Shaping a minibinder for a NifU C-terminal domain

A phenylalanine sits on a helix of the target, its aromatic ring flanked by a charged arginine and glutamates. The target is a bacterial NIF system FeS cluster assembly NifU C-terminal domain-containing protein, and its designed partner is a minibinder of 77 residues.

Target sequence: MEPYDLLEACKKAISEYVEPSLQMDGGRIEVAGLDGKILQVRLLGTCGSCPSAVRAVLFGIEEELRKHLPEIDFVEAIP

Starting binder sequence: SSPLGAFLEQFSPDELVEKMAEMYHRGVMYLAKRDKERARRIYENFLDVVEEAIEENPEKAEELRKLKKEAEEALNN

All structures and changes in binding here are computed, and none is confirmed by measurement. Each step makes one or more replacements in the working design, the best binder so far, and is compared with it.

Step 1. How does the N45E replacement, in the binder's third helix, alter the interaction with the target?

Result: The predicted interaction is about the same. A neutral amide becomes an acid, but neither version can be placed reliably on the target, so there are no contacts to compare. Asn45 stays.

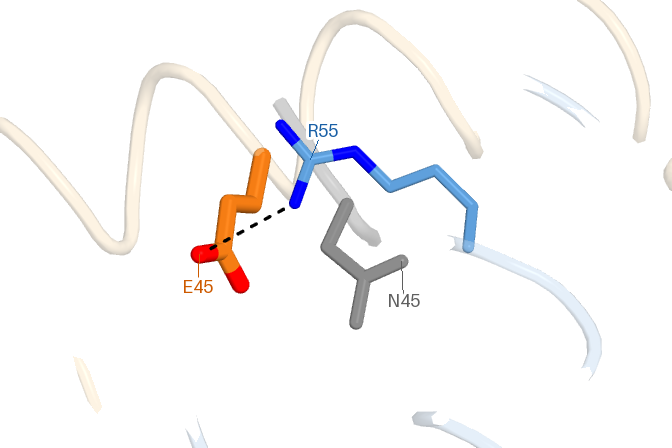
N45E near target Arg55, with the old side chain in gray, the new one in orange and the target residue in blue. These views use one predicted model apiece and draw its polar contacts as dashes; the text follows the consensus of the predictions, so the two can differ.

Step 2. Does F11M, in the loop after the binder's first helix, reduce affinity for the target?

Result: No, predicted affinity stays roughly as it is. A flexible hydrophobic chain replaces an aromatic ring, and the binder's placement remains uncertain with either. Phe11 stays.

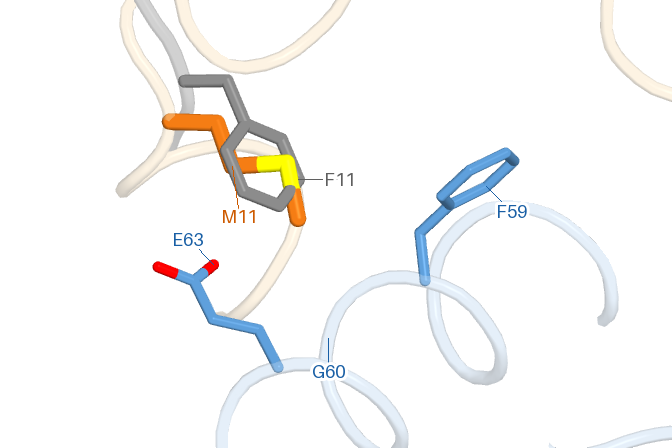
F11M with target Phe59, Gly60 and Glu63, the old binder laid onto the new pose.

Step 3. Does A71I, in the binder's fourth helix, leave binding unchanged?

Result: No, predicted binding goes up. The binder now takes a credible position on the target, yet Ile71 makes no lasting contact with it. The larger hydrophobic side chain may steady the binder's own fold, though the contacts cannot show this. A71I enters the working design.

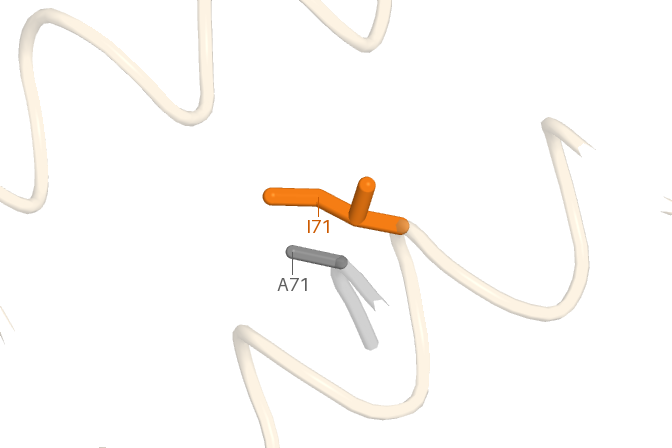
A71I, the old binder laid onto the new pose, with no target residue close enough to draw.

Step 4. Is the N45Q variant, altered in the third helix, a weaker or stronger partner for the target?

Result: Far weaker, by prediction. Binder Asn45 forms a hydrogen bond with target Arg55, whereas the glutamine version has no dependable placement. Glutamine carries the same amide one carbon farther out, which suggests that reach matters here. Asn45 stays.

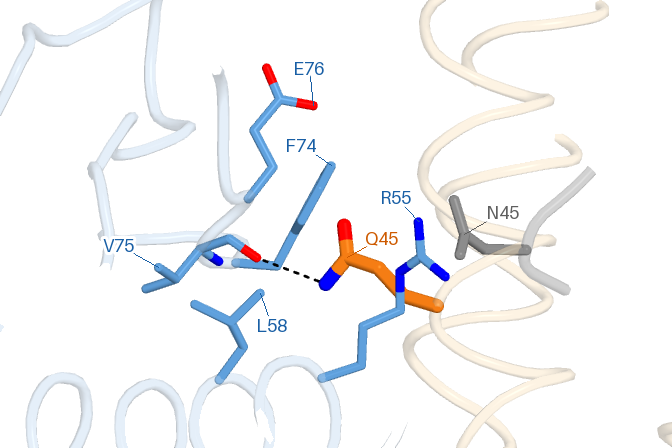
N45Q with target Arg55, Leu58, Phe74, Val75 and Glu76.

Step 5. How do F11Y in the binder's loop and R26T and L31E in its second helix together alter the interaction?

Result: The predicted interaction is greatly diminished. Beforehand, binder Phe11 rests against target Phe59, and binder Leu31 against target Ile38. Binder Arg26 forms a salt bridge with target Glu62 and a hydrogen bond to the backbone of target Asp73. The variant cannot be placed reliably. Losing the arginine or making either hydrophobic contact more polar could be responsible, but the effects cannot be separated. None is kept.

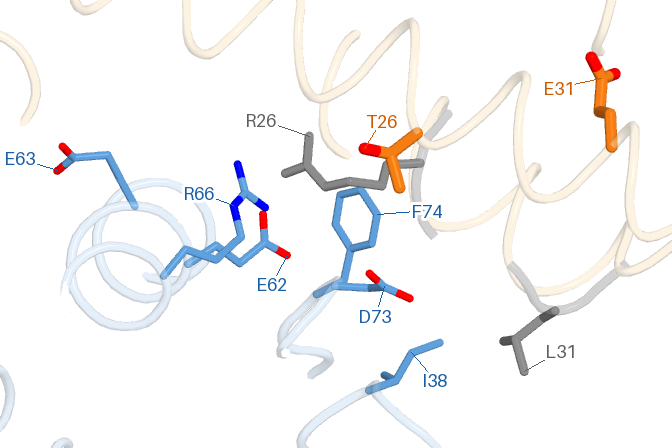
R26T and L31E with target Ile38, Glu62, Glu63, Arg66, Asp73 and Phe74.

Step 6. Does D48E, in the third helix, reduce the binder's affinity for the target?

Result: No, it raises the predicted affinity. Binder Asp48 forms a salt bridge with target Arg55, while the longer Glu48 lies against that arginine without one. The contacts do not readily explain the gain, but they suggest this charge pair is dispensable. D48E is carried forward.

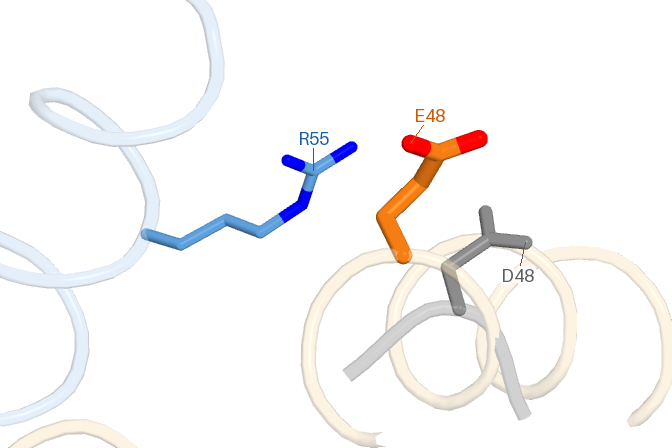
D48E beside target Arg55.

Step 7. Does M23K, in the binder's second helix, leave binding unchanged?

Result: No, predicted binding goes down. Binder Met23 nestles against target Phe59, Glu62 and Phe74. Lysine keeps these neighbours and adds a salt bridge to Glu62, but the binder shifts. It gains contacts with target Glu63, while its Ser2 leaves target Met24 and its Leu4 loses both target Gly60 and a backbone hydrogen bond to target Ser21. Those losses may outweigh the new charge pair. The working design is unchanged.

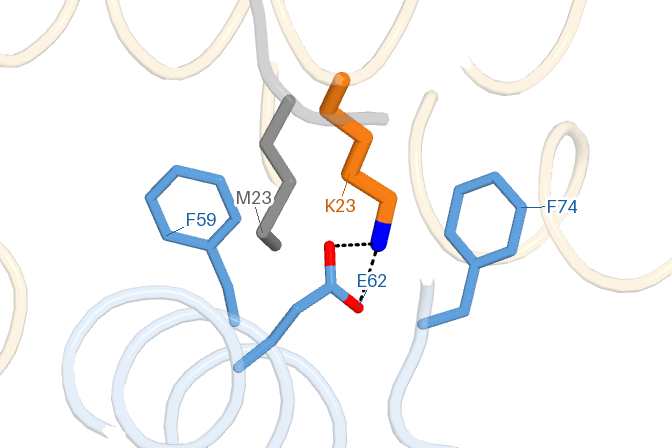
M23K with target Phe59, Glu62 and Phe74, the old binder laid onto the new pose.

Step 8. Is the A6E variant, altered in the first helix, a weaker or stronger partner?

Result: Apparently neither, as predicted binding is about level. Neither alanine nor glutamate stays in touch with the target here, so the added charge probably has little to act on. Ala6 stays.

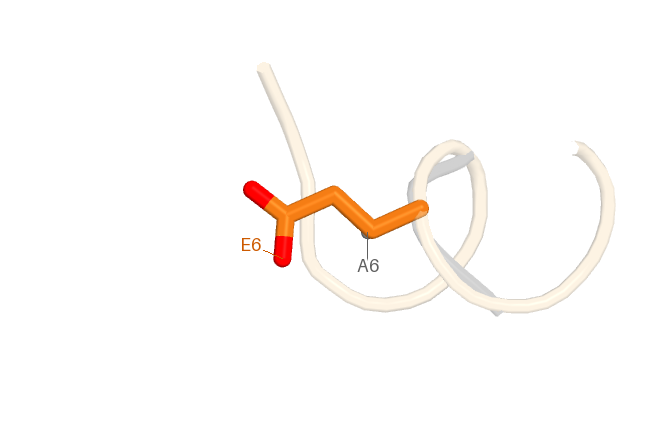
A6E, with no target residue close enough to draw.

Step 9. How does the F11A replacement in the binder's loop alter the interaction?

Result: The predicted interaction is greatly diminished. Binder Phe11 leans on target Phe59, and the small alanine loses that contact. Binder Leu4 also loses its hold on target Ser21 and Gly60, and binder Phe7 trades target Glu63 for Glu64. New contacts from binder Arg26 and Tyr30 do not appear to compensate. The ring probably helps seat the binder, a role that F11M may not have revealed while the placement was unsettled. Phe11 stays.

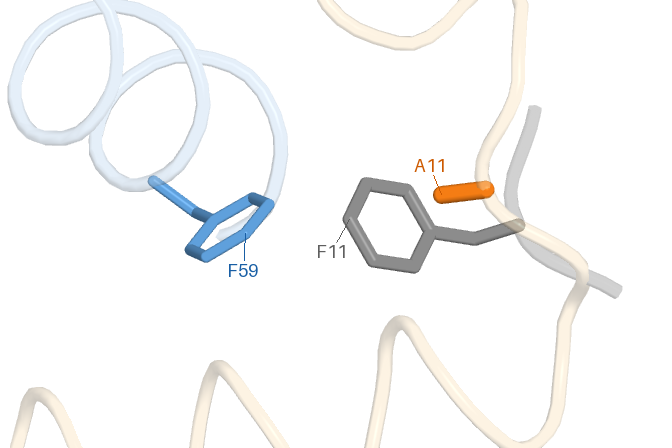
F11A beside target Phe59.

Step 10. Do L8A in the first helix and R38H and I42R in the third together reduce the binder's affinity?

Result: Yes, predicted affinity falls sharply. In the working design, binder Leu8 touches target Ala56 and Phe59, binder Arg38 forms salt bridges with target Asp35 and Glu76, and binder Ile42 meets target Phe74. The variant has no trustworthy placement. Shrinking one hydrophobic side chain and putting a charge in place of another are plausible costs, as is losing the salt bridges, but no single replacement can be blamed. The set is dropped.

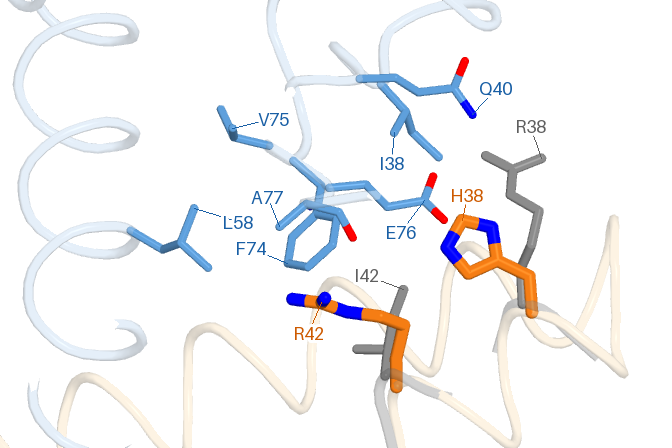
R38H and I42R laid onto the earlier design's pose, with target residues including Ile38, Phe74 and Glu76.

Step 11. Does D14A, in the binder's second helix, leave binding unchanged?

Result: No, modelled binding goes up. Neither residue makes a persistent contact with the target, so the interface offers no direct explanation. Removing a negative charge might ease the approach to an acidic target. D14A joins the working design.

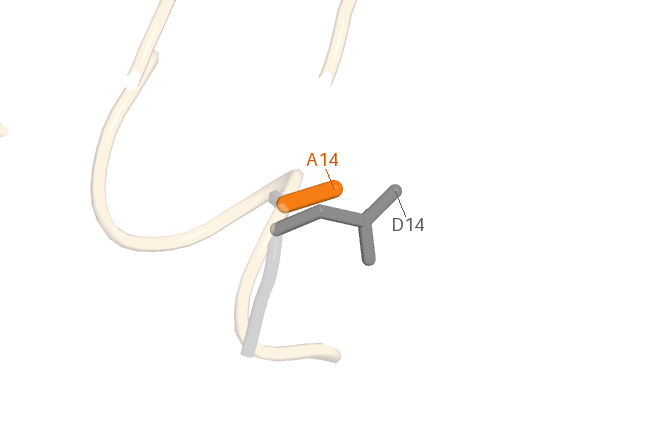
D14A, with no target residue close enough to draw.

Step 12. Is the R26H variant, altered in the second helix, a weaker or stronger partner?

Result: Much weaker, the prediction indicates. Binder Arg26 reaches target Glu62 and the backbone of target Asp73, despite the nearby positive charge of target Arg66. With histidine, the binder's position becomes uncertain. Shorter and mostly uncharged, histidine probably cannot supply the same salt bridge and hydrogen bond, a limit shared by the threonine of step 5. Arg26 stays.

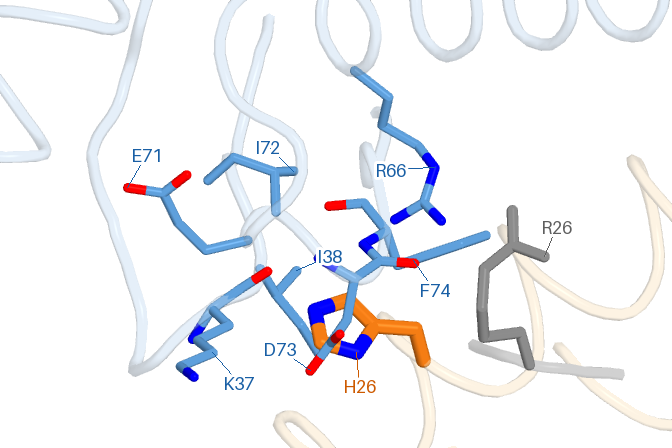
R26H laid onto the earlier design's pose, with target residues including Arg66, Asp73 and Phe74.

Step 13. How does M20I, in the binder's second helix, alter the interaction?

Result: The predicted interaction is enhanced. Binder Met20 lies against target Arg55 and Ala56, and isoleucine keeps both while also reaching target Phe59. Its branched, less flexible side chain may fit this face of the target helix more snugly. M20I is carried forward.

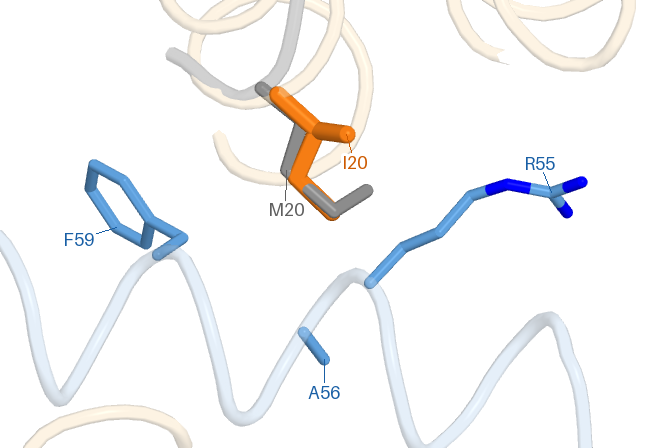
M20I with target Arg55, Ala56 and Phe59.

Step 14. Do M23K in the second helix and R38H and E48A in the third together reduce the binder's affinity?

Result: No, they raise the predicted affinity. Binder Lys23 preserves methionine's contacts with target Leu58, Phe59, Glu62 and Phe74, and adds a salt bridge to Glu62 and a hydrogen bond to the backbone of target Val75. A hydrocarbon stem with a charged tip seems suited to this mixed surface.

Binder His38 touches and hydrogen bonds to target Glu76, giving up arginine's salt bridges to target Asp35 and Glu76, and binder Ala48 only grazes target Arg55, where glutamate rested against it. Elsewhere, binder Arg41 loses its salt bridge with target Glu76, and the binder's Asp35 comes near the like-charged Asp35 of the target. Since M23K alone does worse in step 7, its value may depend on its companions or on the intervening replacements. The credit belongs to the set, and all three are kept.

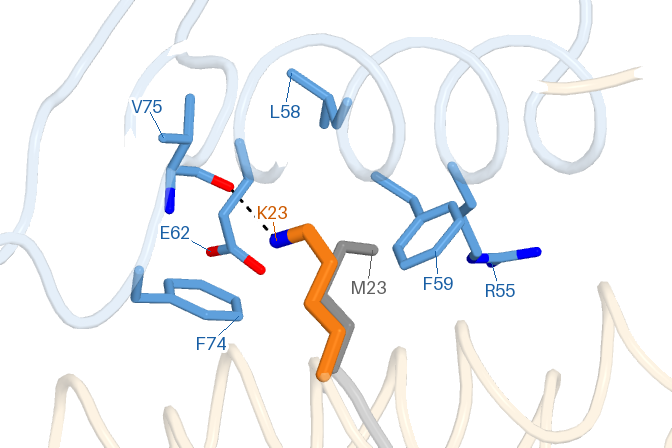
M23K with target Arg55, Leu58, Phe59, Glu62, Phe74 and Val75.

Step 15. Does N45Y, in the binder's third helix, leave binding unchanged?

Result: No, predicted binding goes down steeply. Tyrosine presses against target Arg55 and Phe74 but lacks asparagine's hydrogen bond to Arg55. The binder shifts, gaining contacts with target Ala56 and Glu63 while its Ser2 lets go of target Ser21, Met24 and Asp25. As with glutamine, a larger side chain seems to disturb the established fit. Asn45 stays.

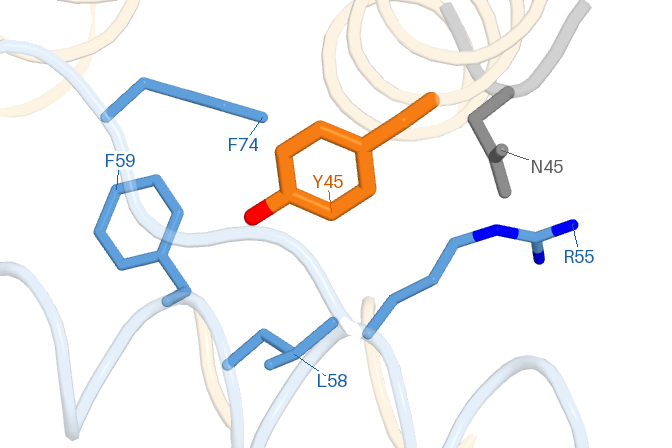
N45Y with target Arg55, Leu58, Phe59 and Phe74.

Step 16. Is the E52R variant, altered in the third helix, a weaker or stronger partner?

Result: Apparently neither, with computed binding about the same. Binder Glu52 just brushes target Ser52, and arginine finds no regular partner, although binder Ile42 gains a contact with target Glu76. The position seems too peripheral for charge reversal to matter much. Glu52 stays.

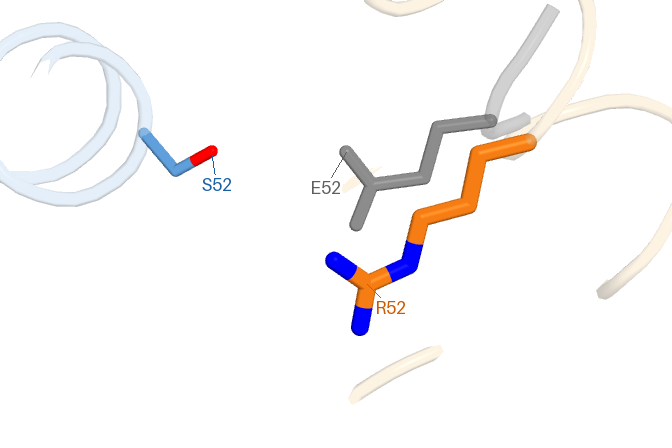
E52R near target Ser52.

The best design overall is the one from step 14. It differs from the start by D14A, M20I, M23K, R38H, D48A and A71I, is predicted to bind far better, and has a confidently modelled interface.

Final binder sequence: SSPLGAFLEQFSPAELVEKIAEKYHRGVMYLAKRDKEHARRIYENFLAVVEEAIEENPEKAEELRKLKKEIEEALNN

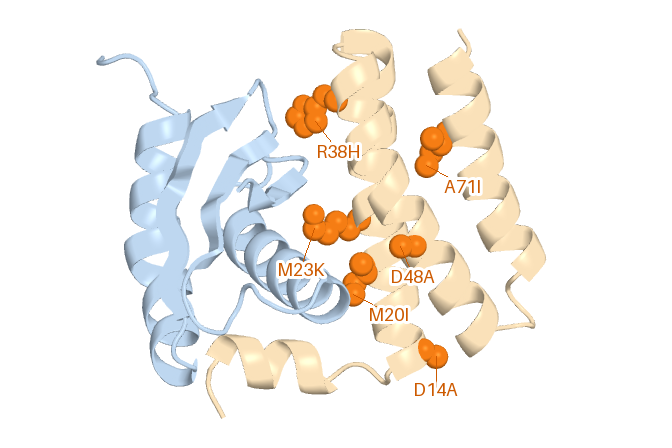
The whole final complex, with the target in pale blue, the binder in pale orange and the side chains that differ from the start as orange spheres.

The predictions favor a hydrophobic cluster around target Phe59, built from binder Phe7, Leu8, Phe11, Leu16 and Ile20, with phenylalanine preferred to alanine at position 11 and isoleucine to methionine at 20. Beside it, binder Tyr24 and Ile42 cover target Phe74, and binder Tyr30 and Leu31 cover target Ile38. The binder's Ser2, Pro3 and Leu4 hold the region around target Ser21.

Among polar contacts, they favor a long, positive arginine at binder position 26 for target Glu62 and the Asp73 backbone, and a compact asparagine at 45 for target Arg55. Binder Lys23, His38 and Ala48 are supported only as a group, while Ala14 and Ile71 help without steady target contact. The predictions argue against shortening Arg26, enlarging Asn45 or stripping the ring from Phe11, and against any new local contact that comes at the price of loosening the binder's N-terminal end from the target.